Q: The target is Sigma-70 region 2 from Lachnospiraceae: MEKKSDSKLIALYQSRSEIAISETKSMYGRLIYSVAHDLLKNNSDAEECENDTYLGLWKSIPPAEPKNFKAFCLKITRNLAIKKLDYYRAEKRDFAKTIYYEDVLNEVSDLELHLSDDKESDLSQCIDEFLHRLDKKKKIIFVLRYWQLMSVKEITEECGMSKSQVETILCRIRKQLRNWLIERKFYHE

The starting minibinder is: MSDDDEKIKRLKNVLRRRFGKNSDILEIFELYIDNRPPTPSQQKRKEKSSKEFLKALRELIIEILE

A model of the two together, with the target as the first chain:
């Protein structure tokens, strides 16, 4: 994601320009929908959640000035998806999904990244190199946890691993990524 | 290392089940997992999909770190 493009998007919302939503959909719509669908497992619900994300952005900016626009979008998306799952949980009582989503939200909220305006291409390349250097086990666990949004419990059950093994791997991935970015001046403690 | 190989096999099976049989993204990720280059025919079809997948994954990493 390019910080320069994000600044333009934020300015569009601040000026109440109606193209802000279409530009956000063009840049991030696939990602927003994918995250919503992975959580909700329903095309109609995911589409609704994506549209509610744009409404949330419109209502929040101004006065919000997110440091990372993409992160702000995804936080709104995940919060809306969890809210819809909470509604279904009140009617259907799906306890396993409730635990799963709380785990993901906690991991996302504990992390912070600062980017310079002129470093977006370099950051993308840096992250690609990091992903390439992960061993196979870490690559798979990372994608299951963060792309497919499997809970630690789901990963232990389906993959035949202990809770401790999965948590240690995820902790190591986060530490390795932080150190990788610090060494390359993309992140500070 | 046979224990690690067995765990990787189980993990790949879970990955395949979660992405689904016909997922272009799964195919791209499997190449990344094994550090294999795509074939020439795969390269043309997968270059766009691979870029979109890596872009999405990078954005999720940034979210995790924020």
């Amino acid at each position: 994601m390019e910080k320069k493009s994000d600044s333009k998007l934020i300015a569009l919302y601040q000026s109440r320009s109606e193209i802000a939503i279409s530009e956000t959909k063009s840049m991030y719509g696939r990602l927003i929908y994918s995250v919503a669908h992975d959580l909700l497992k329903n095309n109609s619900d995911a589409e609704e959640c994506e549209n509610d994300t744009y409404l949330g952005l419109w209502k929040s900016i101004p006065p919000a000035e997110p440091k990372n626009f993409k992160a702000f979008c995804l936080k709104i998306t995940r919060n809306l998806a969890i809210k819809k799952l909470d509604y279904y949980r009140a009617e259907k009582r799906d306890f396993a999904k409730t635990i799963y989503y709380e785990d993901v939200l906690n991991e996302v909220s504990d992390l912070e990244l600062h980017l310079s305006d002129d470093k977006e291409s370099d950051l993308s390349q840096c992250i690609d190199e990091f992903l390439h250097r992960l061993d196979k086990k870490k690559k798979i666990i990372f994608v299951l946890r963060y792309w497919q949004l499997m809970s630690v419990k789901e990963i232990t059950e389906e993959c035949g691993m202990s809770k401790s093994q999965v948590e240690t791997i995820l902790c190591r991935i986060r530490k390795q990524l932080r150190n990788w970015l610090i060494e390359r001046k993309f992140y500070h403690e | 290392m046979s224990d690690d190989d067995e765990k990787i096999k189980r993990l790949k099976n879970v990955l395949r089940r979660r992405f689904g049989k016909n997922s272009d993204i799964l195919e791209i990720f499997e190449l990344y997992i094994d550090n294999r280059p795509p074939t020439p025919s795969q390269q043309k079809r997968k270059e766009k999909s691979s870029k979109e997948f890596l872009k999405a994954l990078r954005e999720l990493i940034i979210e995790i770190l924020e």

A: Every structure and binding outcome here is computed, and none is measured.

Q: What does L15V+Y32H do to the starting design?

A: It is predicted to bind much more weakly. Binder Leu15, in helix 1, rests against target Val143 and Leu144, while binder Tyr32, in helix 2, hydrogen-bonds through its backbone to target Lys139. The candidate has no reliable pose, so neither swap can be singled out.

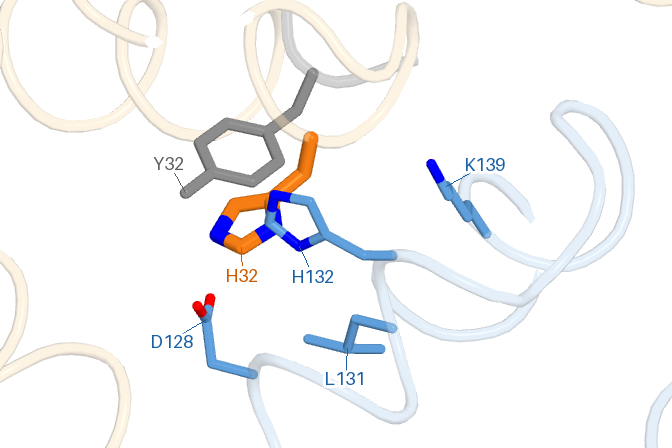
Y32H near target Asp128, Leu131, His132 and Lys139, with the old side chain gray, the new one orange and target residues blue. These views use one predicted model apiece and draw its polar contacts as dashes; the text counts only contacts that most of the models share.

Q: And F29I, in helix 2?

A: Predicted affinity increases, making this the running best. Both side chains touch target Val143, so the contacts alone don't explain the gain. The binder shifts, and the smaller, branched isoleucine may let it settle better.

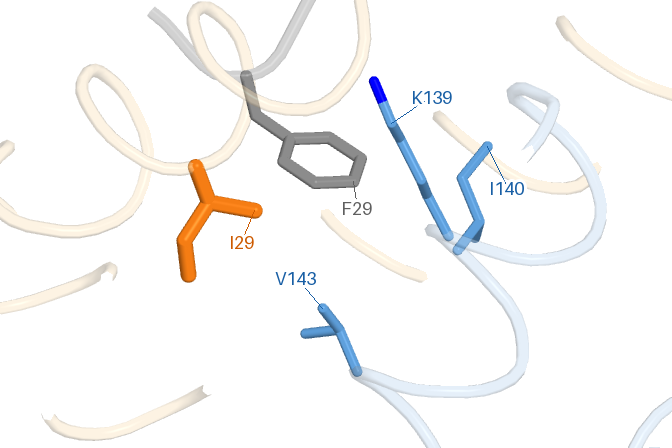
F29I beside target Lys139, Ile140 and Val143.

Q: What happens when I33Y+E59H is added?

A: Predicted binding is far weaker. Binder Ile33, in helix 2, lies against target Lys136 and Ile140; binder Glu59, in helix 3, only grazes target Asn68. Tyrosine might crowd the first site, but with both swaps together and no dependable pose, that remains a guess.

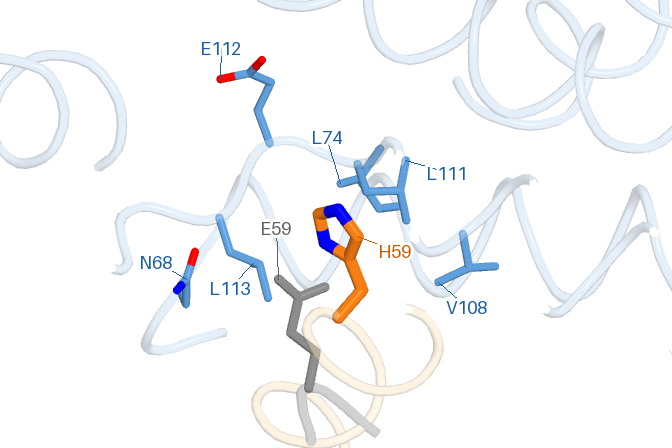
E59H near target Asn68, Leu74, Val108 and Leu113.

Q: How does F19Y, in helix 1, fare?

A: It is predicted to weaken binding greatly. Binder Phe19 nestles against target Val143, Trp147 and Gln148, but tyrosine keeps only Gln148 as the binder moves. The added hydroxyl probably fits poorly in this largely nonpolar spot.

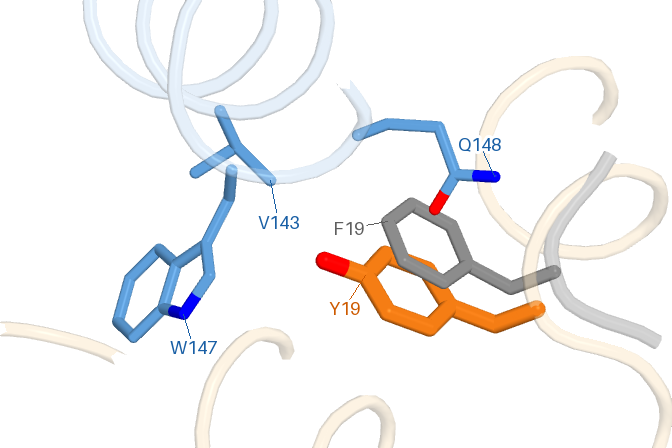
F19Y by target Val143, Trp147 and Gln148, with the old binder laid onto the new pose.

Q: What about its neighbor, with R18L?

A: Predicted affinity decreases. Binder Arg18 forms salt bridges with target Glu154 and Glu158 and leans on Gln148 and Met150. Leucine retains only Met150, which suggests that a purely hydrophobic side chain is a poor match for this partly polar patch.

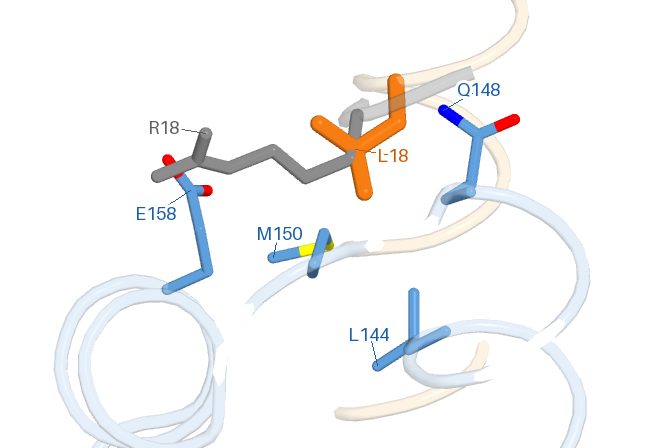
R18L near target Leu144, Gln148, Met150 and Glu158, with the old binder superimposed on the new pose.

Q: What comes of I8V, earlier in helix 1?

A: This candidate is predicted to bind more weakly. Valine still touches target Lys136, as isoleucine does, and the shifted binder even gains contacts along helix 3. The shorter side chain may cover the lysine's hydrocarbon stem less well, but the contacts offer no clear explanation.

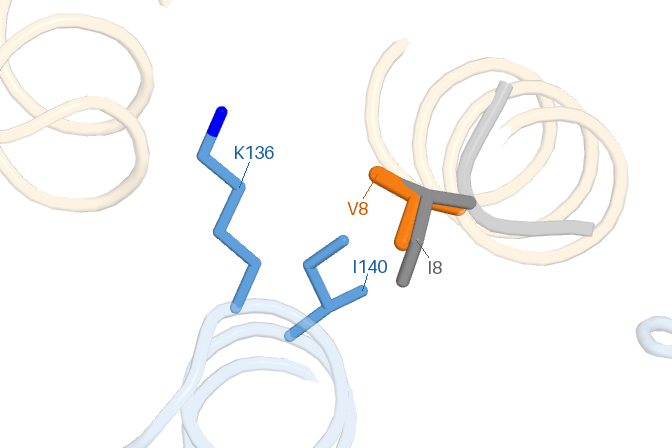
I8V beside target Lys136 and Ile140, with the old binder laid onto the new pose.

Q: How does R18Q+S50M compare with the running best?

A: Predicted binding is stronger, and both swaps carry forward. Binder Gln18 gives up arginine's salt bridges but keeps target Gln148 and Met150, adds Leu144, and makes a backbone hydrogen bond with Gln148. In helix 3, binder Ser50 has no lasting contact, whereas the longer methionine reaches target Ser124, Ile127 and Asp128. Binder Tyr32 also gains a hydrogen bond to target Asp128. Either swap, or both, could account for the gain.

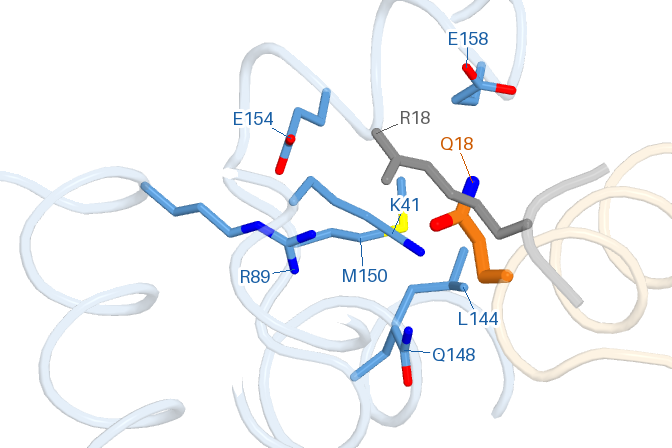
R18Q among target Leu144, Gln148, Met150, Glu154 and Glu158.

Q: And Y32L on that design?

A: Predicted affinity decreases sharply. Binder Tyr32 hydrogen-bonds to target Asp128 and lies against Leu131, His132 and Trp147. Leucine keeps Leu131, His132 and the backbone bond with Lys139, but loses Asp128 and Trp147. The site seems to favor tyrosine's broad ring and polar tip.

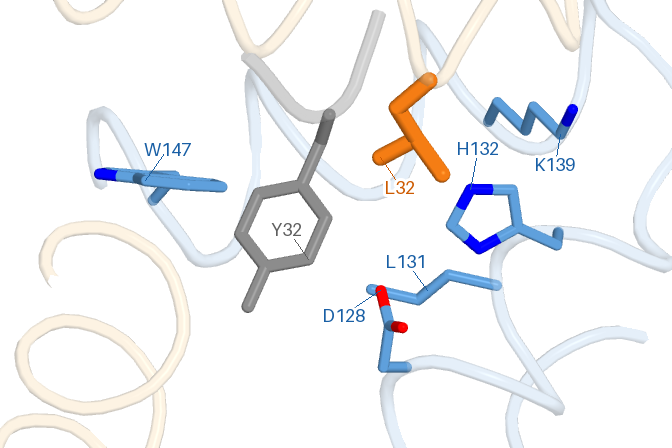
Y32L with target Asp128, Leu131, His132, Lys139 and Trp147.

Q: What does K7E do in helix 1?

A: The swap is predicted to strengthen binding, and it joins the running best. Binder Lys7 puts a positive charge close to target Lys137. Glutamate forms a salt bridge there instead, so repulsion plausibly becomes attraction.

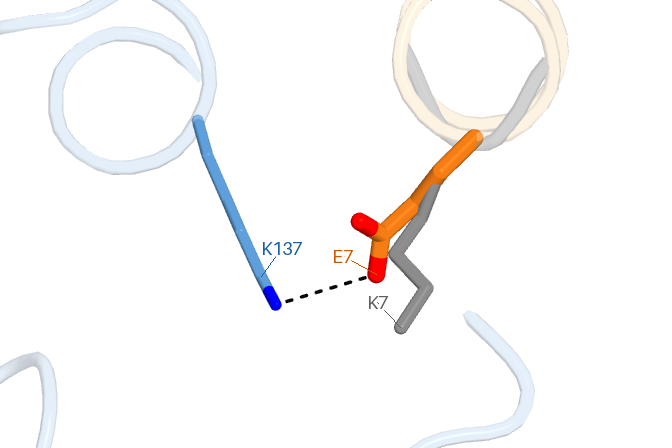
K7E beside target Lys137, with the old binder overlaid on the new pose.

Q: What about I29T?

A: It is predicted to bind far more weakly. Binder Ile29 now touches target Val143 and Trp147, while threonine reaches only Val143. Binder Phe19 and Tyr32 also lose target Trp147 as the pose changes. Threonine is probably too small and polar to support this hydrophobic cluster.

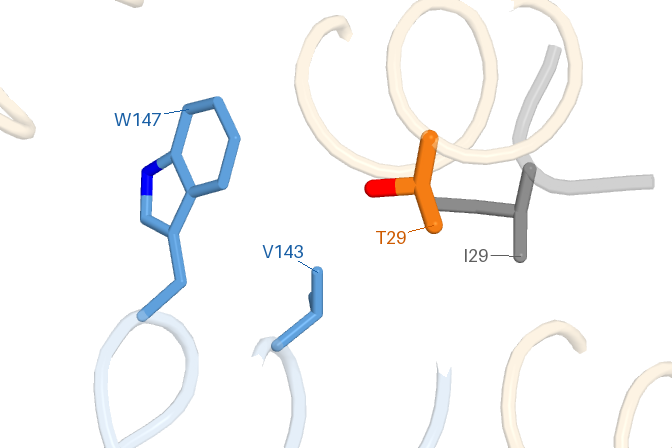
I29T near target Val143 and Trp147.

Q: And N22M, in the loop after helix 1?

A: Predicted binding is much weaker, although neither side chain holds a lasting contact with the target. The binder shifts, separating its Ile25 from target Trp147 and its Lys46 from target His132. Asparagine may help shape the loop, but the cause is unclear.

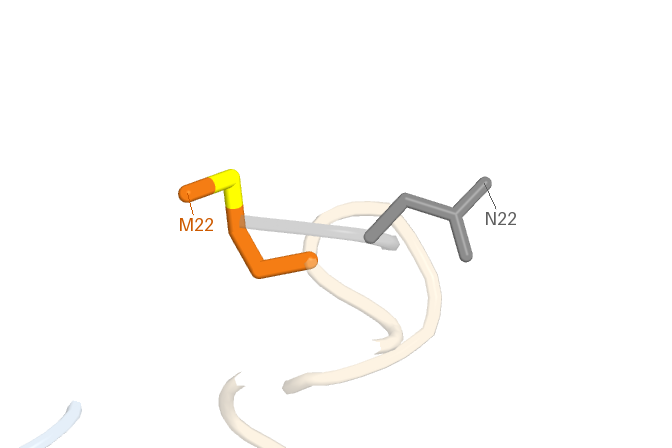
N22M, with no target residue close enough to be drawn.

Q: How does F53N, in helix 3, turn out?

A: Predicted affinity decreases greatly. Binder Phe53 sits against target Phe142, Tyr146 and Trp147, and asparagine keeps only Trp147. Binder Tyr32 also loses target Asp128 and Trp147. A small polar amide is likely a poor substitute for a ring among these aromatics.

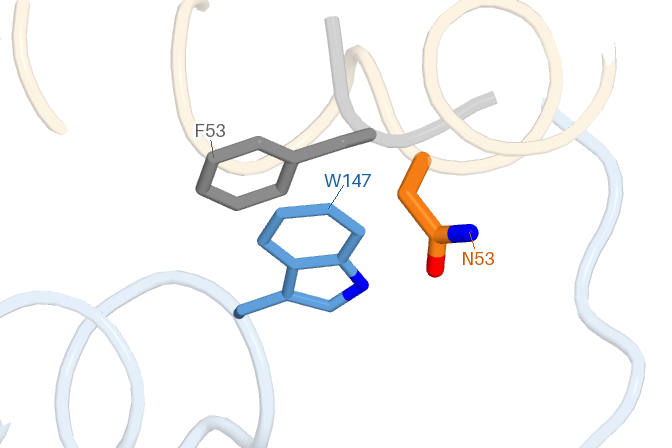
F53N beside target Trp147, with the old binder laid onto the new pose.

Q: What if F19Y+F53N are combined?

A: The pair is predicted to weaken binding severely. Binder Tyr19 again loses target Val143 and Trp147, keeping Gln148, while binder Asn53 leaves Phe142 and Tyr146 and merely brushes Asp38 and Trp147 on the target. Each swap is unfavorable alone, and neither appears to compensate for the other.

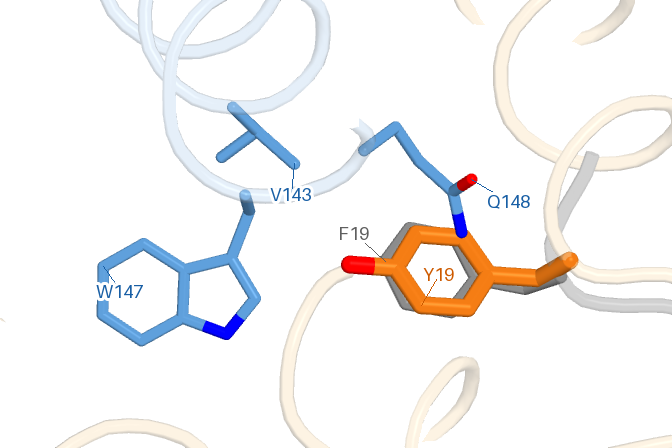
F19Y near target Val143, Trp147 and Gln148, with the old binder superimposed on the new pose.

Q: And Y32L+K48R?

A: This candidate is predicted to bind much more weakly. Binder Leu32 again lacks tyrosine's contacts with target Asp128 and Trp147. At binder position 48, in helix 3, neither lysine nor arginine engages the target consistently. Given its earlier result alone, Y32L is the likelier cause.

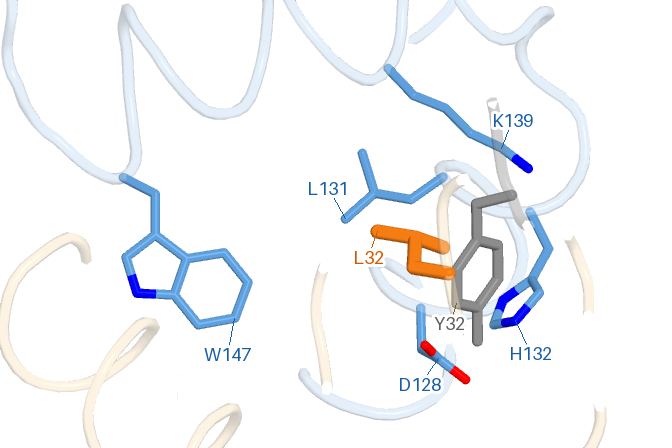
Y32L among target Asp128, Leu131, His132, Lys139 and Trp147.

Q: What does L57M do in helix 3?

A: Predicted binding is far weaker. Binder Leu57 touches target Phe142 and Tyr146, but methionine keeps only Tyr146. Farther along, binder Leu60 loses target Arg174 and binder Ile61 loses target Leu181. Both side chains are hydrophobic, so leucine's branched shape may be what seats the helix.

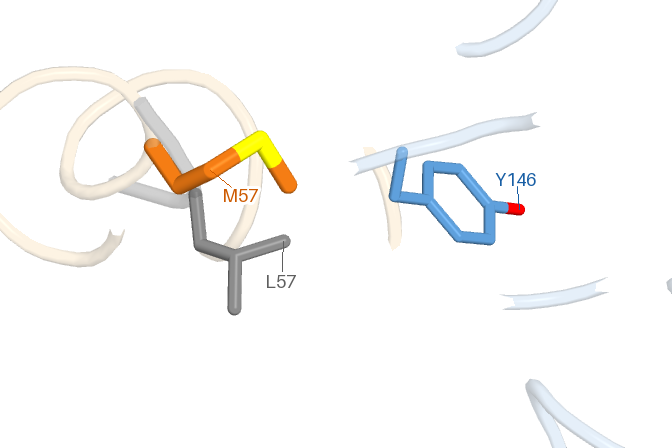
L57M beside target Tyr146, with the old binder laid onto the new pose.

Q: Which design is best overall?

A: The one carrying K7E+R18Q+F29I+S50M. It is predicted to bind much more tightly than the start, with a confidently modelled interface.

Its sequence is: MSDDDEEIKRLKNVLRRQFGKNSDILEIIELYIDNRPPTPSQQKRKEKSMKEFLKALRELIIEILE

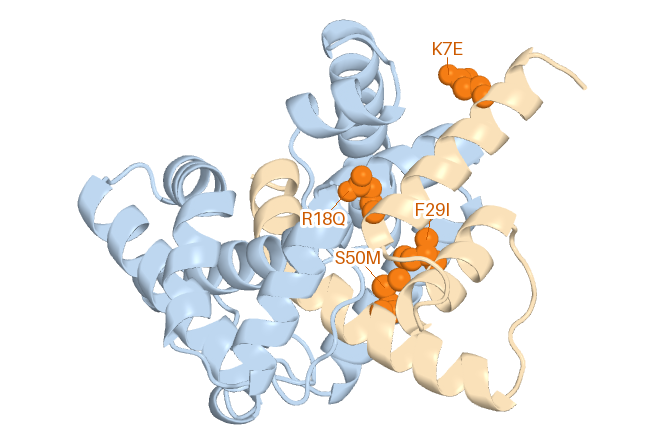
The final complex, with the target pale blue, the binder pale orange and side chains that differ from the start as orange spheres.

Q: What does this target want from a binder?

A: The predictions favor hydrophobic side chains of the right shape around target Phe142, Val143, Tyr146 and Trp147. On the binder, that means phenylalanine at 19 and 53, isoleucine at 29 and leucine at 57. Binder Tyr32 links this cluster to target Asp128 through its ring and hydroxyl. Binder Leu15 and Ile33 cover target Ile140, though neither is changed alone.

Around that core, the predictions favor a negative charge at binder position 7, facing target Lys137, and isoleucine over valine at 8. Binder position 18 appears to suit a polar side chain able to reach target Glu158, with Gln18 and Met50 favored as a pair.

The changes to avoid are added polarity at binder positions 19, 29 and 53, leucine at 18 or 32, and methionine at 57 or in place of the loop's Asn22. Even a conservative swap, or one without direct target contact, can greatly weaken predicted binding.